Substitutions in a minibinder against a cytochrome c domain-containing protein

The target was a cytochrome c domain-containing protein from environmental samples, or possibly one domain of it.

Target sequence: MDLKRIQLLFLPFLALGAEDFMSNYEYGQMLYNNPRGISCAKCHGEKGEGKFIGQYYKKDKKLKKIVLQEIHGARINDKTLKQIQDSVSKTHDVMPTYSLTDEETKAIYEYLQKIKNKS

Starting binder: SAYRQMRFVMDILDSALEQLEANLDDPEKAREIISAISTVAAIFAAILNNEIRRYAAGGGPSGEERRQLDRAIDAFRDFLERYIEVLRQ

The predicted pose of the binder on its target:
């Protein structure tokens, strides 16, 4: 048995596999469905396509009448990375903020780009 | 602020509960409203939990922050009690 050939076989294996075993897709999918808070899919749909959440009535002061208001989780598979970063970190509308890093948010963004056109 | 956001979300829940009470004799509409309440209540709980976790990490709330947190918890408990009462009808 040639010890030099054995060492050469292990070197490429160590260089190829150790750093990036989990795919970026699988990582983004995991975070989209479990972002350490309410799932993105619950309000934005499985592909970020947007989702109707419900409705309520409120008084409109200008019209002096009761109007129907709809609540939607916005479509987010057509947003930029910056828009998604801002939305998860800043208070707006009914959406909770999330403790996500820029890398985690980028993984969610990239996942959404891959799934938005799948059946 | 998170407490202003929670007041906004609670206004939605109160309005939805009024709609449910007015539509108990329409099973399809009642189911749609219950689904909406479930989702919006989960949003309220998520915002509230974010605030609780912030205080746990930061060594506890101040006096005013404590009062705001208590008011949010009380508002949510009161809503849930009213919601349960409507569902018994």
């Amino acid at each position: 048995m040639d010890l030099k050939r054995i060492q050469l076989l292990f070197l490429p294996f160590l260089a190829l596999g150790a750093e990036d075993f989990m795919s970026n897709y699988e990582y983004g999918q995991m975070l989209y469905n479990n972002p350490r808070g309410i799932s993105c899919a619950k309000c934005h749909g499985e592909k970020g396509e947007g989702k109707f959440i419900g409705q309520y009535y409120k008084k409109d002061k200008k019209l002096k009448k009761i109007v129907l208001q709809e609540i939607h989780g916005a479509r987010i598979n057509d947003k930029t990375l910056k828009q998604i970063q801002d939305s998860v970190s800043k208070t707006h509308d009914v959406m909770p903020t999330y403790s996500l890093t820029d890398e985690e948010t980028k993984a969610i963004y990239e996942y959404l780009q891959k799934i938005k056109n799948k059946s | 602020s998170a407490y202003r956001q929670m007041r906004f979300v609670m206004d939605i829940l109160d309005s939805a509960l009024e709609q449910l009470e007015a539509n108990l004799d329409d099973p399809e509409k009642a189911r749609e409203i219950i689904s909406a309440i479930s989702t919006v209540a989960a949003i309220f709980a998520a915002i509230l939990n974010n605030e609780i976790r912030r205080y746990a990490a930061g060594g506890g709330p101040s006096g005013e922050e404590r009062r705001q947190l208590d008011r949010a918890i009380d508002a949510f408990r009161d809503f849930l009690e009213r919601y349960i009462e409507v569902l018994r009808q």

All structures and effects described here came from computation, with no experimental measurement.

1. The first round put Q5T and A42E into the starting binder, the initial reference, and the result was predicted to bind much more weakly. On binder helix 1, Q5 had hydrogen-bonded to the backbone of target D93 and M95; the shorter threonine kept only the packing against target T91. On helix 2, E42 gained a salt bridge to target K42. The lost backbone bonds were the likeliest cause, although the substitutions were not tested separately.

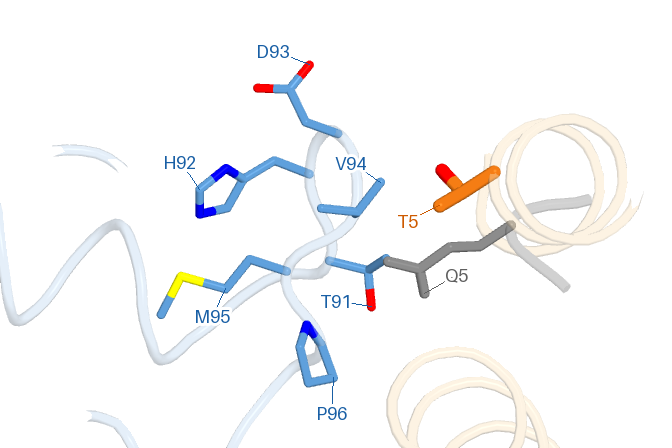
Q5T beside target T91, D93 and M95, with the old side chain in gray, the new one in orange and target residues in blue. The close-ups each come from a single predicted structure, whose polar contacts are dashed; the description keeps to bonds found in a majority of the models.

2. With V9M and N50Q, predicted binding was far weaker than for the reference. Each kept its partner, M9 resting on target V94 and Q50 bonding to the backbone of target T97. Elsewhere, contacts formed with target Q55 and Y56, while binder F8 left target V94, I12 left target I71, and S15 lost its bond to the target Y57 backbone. The longer side chains may have shifted the binder's seating.

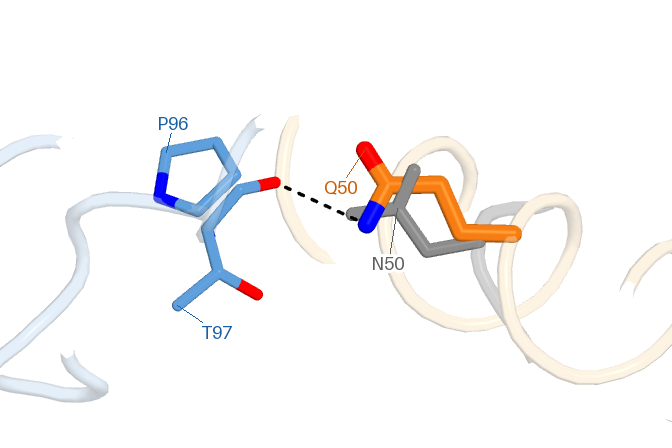
N50Q with target P96 and T97.

3. F8M left the predicted binding essentially unchanged. The binder's phenylalanine had lain against target V94, whereas methionine leaned on neighboring D93. An aromatic ring seemed dispensable here, but the substitution brought no advantage and was not kept.

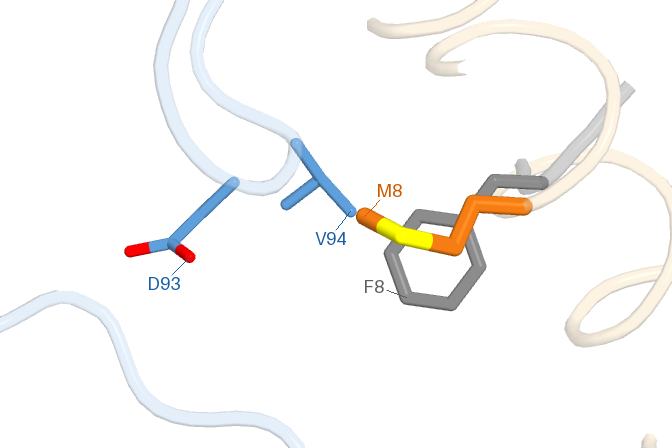
F8M next to target D93 and V94.

4. The binder carrying R53V, on helix 2, was predicted to bind more weakly. Its arginine had only grazed target R36, and valine made no consistent contact. So marginal a contact hardly explained the decline; valine's poor fit to helices may have contributed.

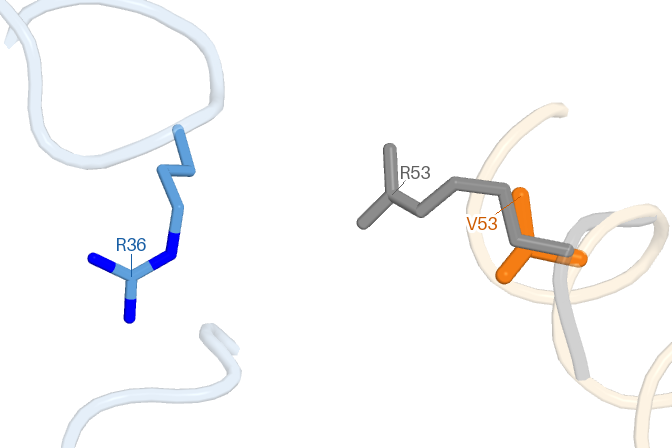
R53V and target R36.

5. Pairing I12V with A42M weakened the predicted binding. Binder I12 had spanned target Y56 and I71, and valine, a carbon smaller, reached only Y56. Binder M42 settled against target I38 and K42, and A46 also met I38. This added packing may have failed to offset the gap at position 12, or the methionine may itself have been unfavorable.

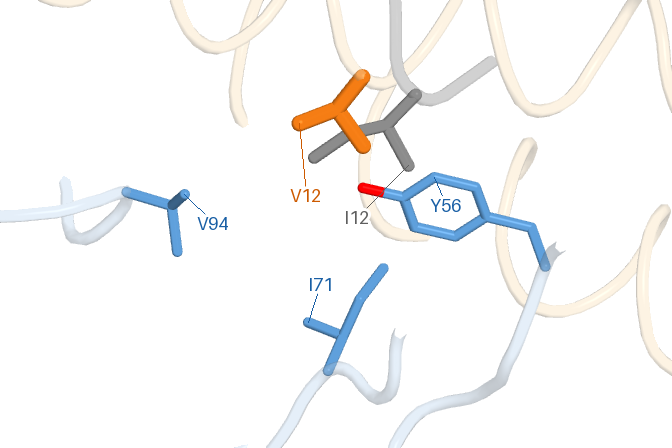
I12V among target Y56, I71 and V94.

6. S62D, in a binder loop, was predicted to bind about as tightly as the reference. Neither serine nor aspartate engaged the target in any lasting way, which probably explained why the added charge mattered so little. Serine was retained.

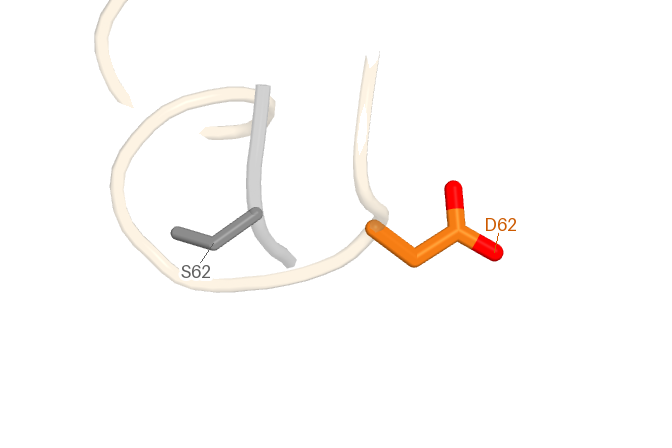
S62D, with the old binder superimposed on the new pose and no target residue near enough to draw.

7. I47F, on helix 2, gave a design expected to bind more weakly. Isoleucine had rested on target P96, and the larger ring extended to target T91, V94 and M95 as well. Meanwhile, binder Q5 lost its hydrogen bonds to the backbone of target D93 and M95. The ring apparently crowded the glutamine, trading well-aligned polar bonds for less useful hydrophobic contact.

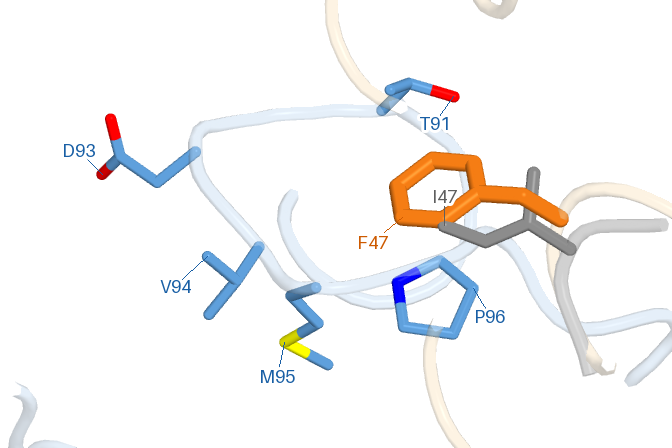
I47F beside target T91, V94, M95 and P96.

8. After V40G, the binder was predicted to bind much more weakly. Its valine had only brushed target I53 and I71, and glycine lost even that. The effect seemed too large for those contacts alone. Glycine favors a flexible backbone and leaves side-chain space empty, so it may have destabilized helix 2.

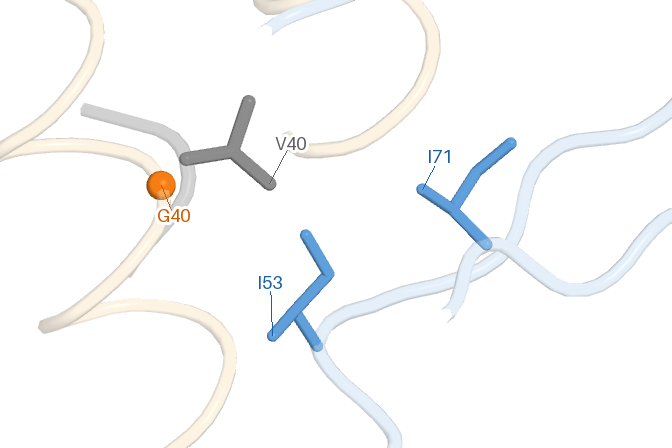
V40G with target I53 and I71.

9. Q5H and R53Y together lowered the predicted affinity sharply. The binder could not be placed reliably on the target, so the new contacts could not be read. Histidine might not reproduce the bonds from glutamine to the backbone of target D93 and M95, but the tyrosine could also have contributed.

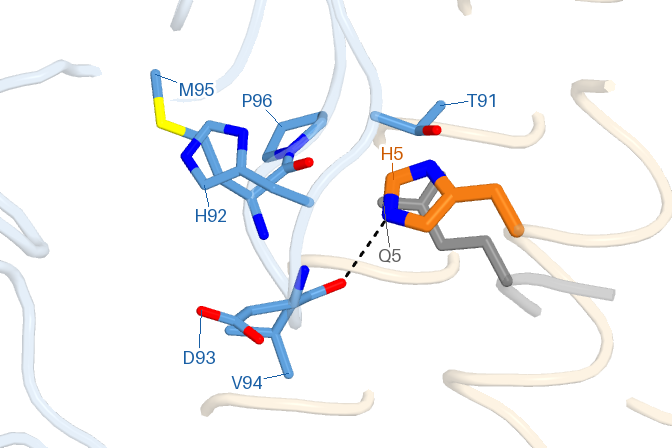
Q5H near the target loop from T91 to P96.

10. The combination of Q5N and A42V was predicted to bind far more weakly. Again, no dependable binding geometry emerged. Asparagine keeps glutamine's amide but is a methylene shorter, so it may have fallen short of the target backbone. Its effect could not be separated from that of the valine on helix 2.

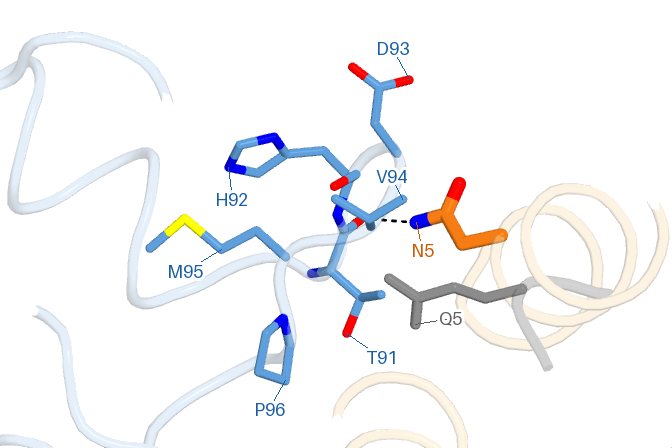
Q5N with target T91, D93, M95 and their neighbors.

11. Predicted binding fell with F8I and R53L. Binder I8 still met target V94, while L53 lost the arginine's glancing contact with target R36. Further away, binder S15 and Q19 lost their interactions with target Y57, and I43 left target V94, although A42 gained target I38. Since replacing R53 alone had been unfavorable in round 4, F8I was not necessarily responsible.

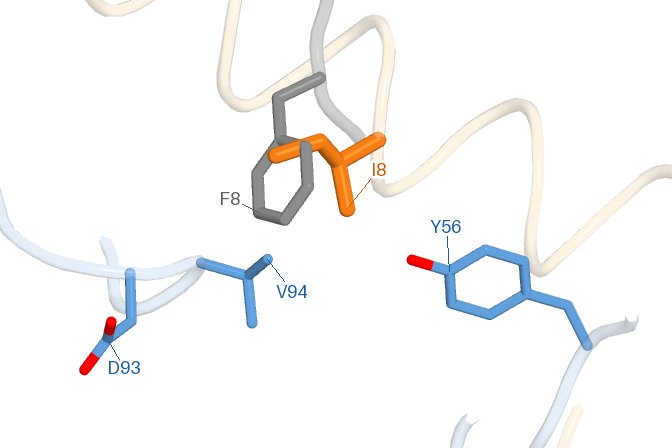
F8I among target Y56, D93 and V94.

12. V40I and A46T, both on helix 2, gave a design predicted to bind more tightly. Binder T46 kept alanine's contact with target P96, added target G37 and hydrogen-bonded to the backbone of target I38, against which binder A42 and I43 now also packed. I40, like valine, only skimmed target I53 and I71. The contacts pointed to threonine, which offers both a methyl and a hydroxyl, though neither substitution was isolated. Both were carried forward in the new reference.

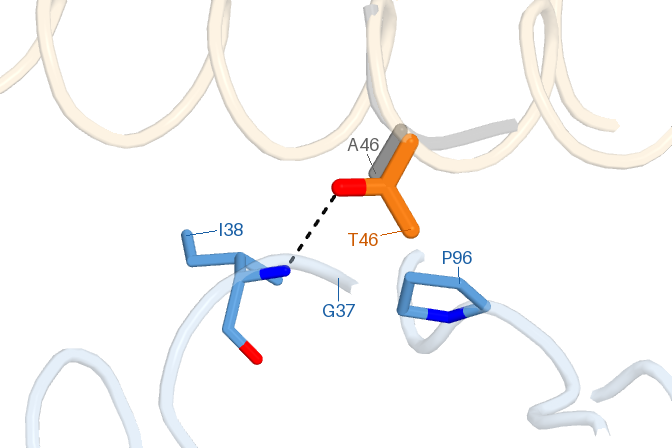
A46T with target G37, I38 and P96.

13. Against that reference, V9L with N50H was predicted to bind much more weakly. Binder L9 stayed on target V94, but F8 lost its contact there. H50 bonded to target S99 in place of asparagine's bond to the target T97 backbone. As in round 2, enlarging positions 9 and 50 together seemed to disturb the fit, and either could have been responsible.

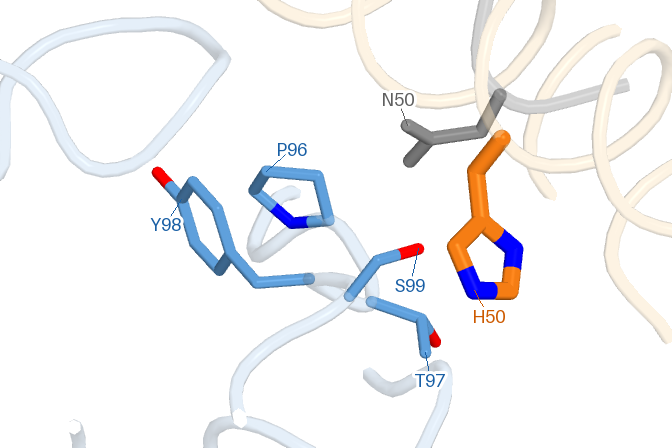
N50H alongside target P96, T97, Y98 and S99.

14. A16M, on helix 1, tightened the predicted binding. Alanine had made no persistent contact, whereas methionine reached G54 in a target strand. Glycine leaves the strand's backbone exposed, and a long, flexible side chain plausibly covered it well. Binder I43 lost a contact with target C43, apparently at a tolerable cost. This design became the reference.

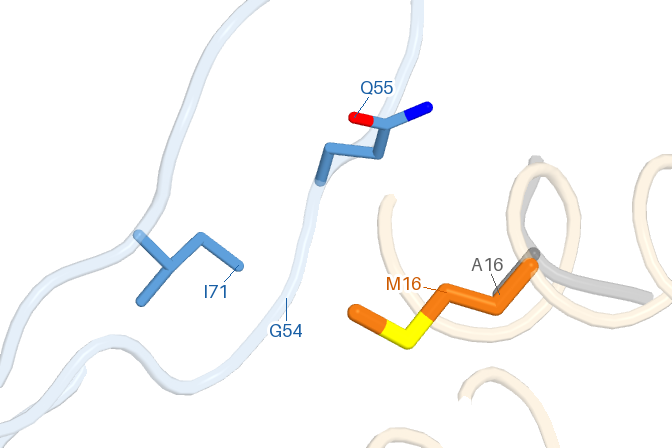
A16M beside target G54, Q55 and I71.

15. Q19M made no appreciable difference to the predicted affinity. In the reference, binder Q19 bonded to the backbone of target Q55 and lay against target Y57. Methionine packed against both without the hydrogen bond, while binder I40 gained target I53 and F8 lost target Y56. The exchanges seemed to cancel, and glutamine stayed.

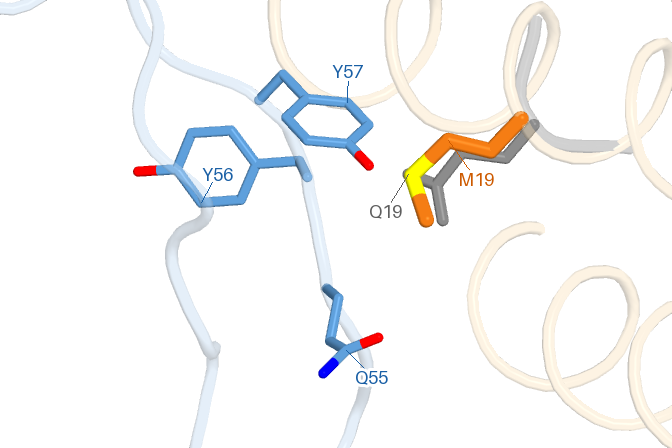
Q19M along target Q55, Y56 and Y57.

16. With T39F and I43Y on helix 2, the design was predicted to bind far more weakly. Binder F39 kept target I53 and traded K42 for I38 and C43. Binder Y43 left target I38, spread over V94 to P96 and bonded to the D93 backbone. However, binder Q5 lost its packing on target T91 and its bond to M95, and F8 left target V94. As in round 7, aromatic bulk appeared to displace helix 1 contacts.

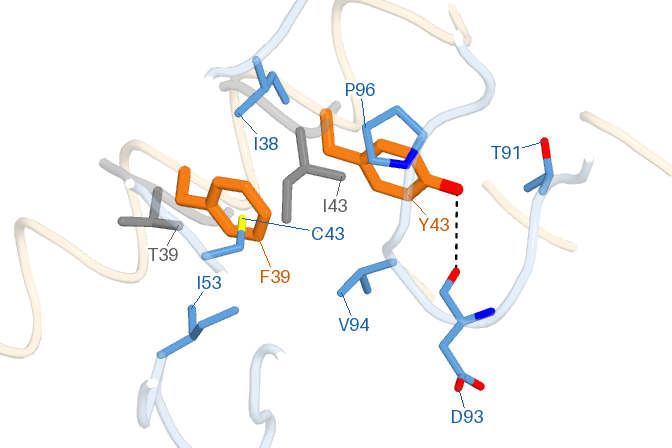
T39F and I43Y amid target I38, C43, I53, D93, V94 and P96.

17. N49Q, on helix 2, was expected to bind about as well as the reference. Neither amide made a stable contact with the target. Binder R53 gained a hydrogen bond to the backbone of target R36 without evident benefit, and the substitution was not adopted.

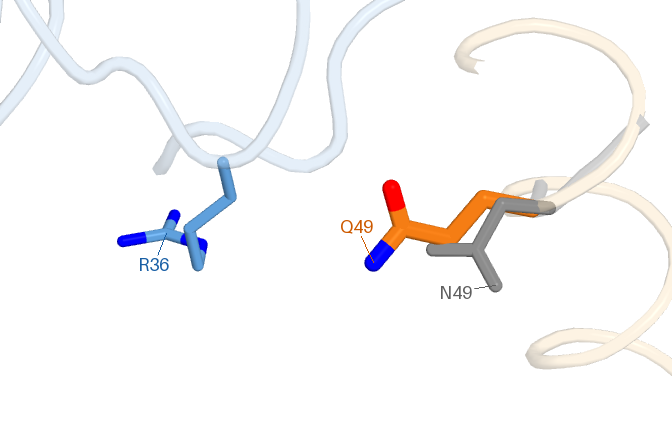
N49Q and target R36.

The best design was the reference from round 14, carrying A16M, V40I and A46T. It was predicted to bind much more tightly than the starting binder, with a confidently modelled interface.

Final binder: SAYRQMRFVMDILDSMLEQLEANLDDPEKAREIISAISTIAAIFATILNNEIRRYAAGGGPSGEERRQLDRAIDAFRDFLERYIEVLRQ

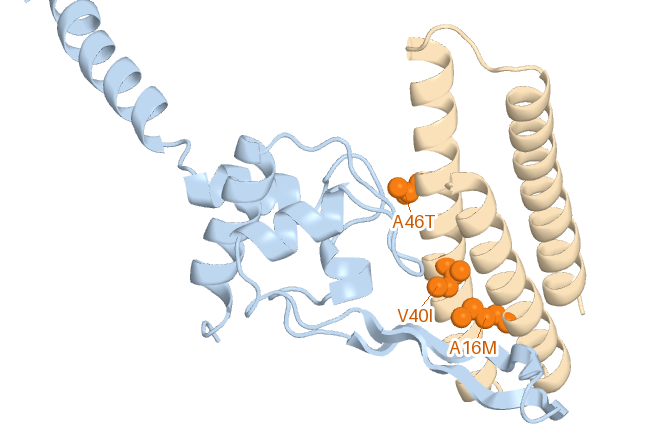
The final complex, with the target in pale blue, the binder in pale orange and side chains changed from the start as orange spheres.

Overall, the predictions favored a binder that hydrogen-bonded to the target's backbone and surrounded those bonds with well-fitted hydrophobic packing. The preferred polar residues were Q5 for target D93 and M95, T46 for target I38 and N50 for target T97, although each was varied only alongside another position. Binder S15 and Q19 bonded to the target strand at Y57 and Q55, with methionine an equal alternative at 19.

For packing, the models favored binder V9 and either phenylalanine or methionine at 8 against the target loop around V94, I12 across target Y56 and I71, and the long M16 over target G54. On helix 2 they favored moderate sizes: T39 against target K42 and I53, a branched aliphatic residue at 40, A42 and I43 against target I38, and I47 on target P96. They argued against aromatics at binder positions 39 and 43 together or at 47, glycine at 40, enlarging 9 and 50 together, and hydrophobic replacements for R53. Above all, extra contacts never improved predicted binding when they came at the expense of the backbone bonds made by binder Q5.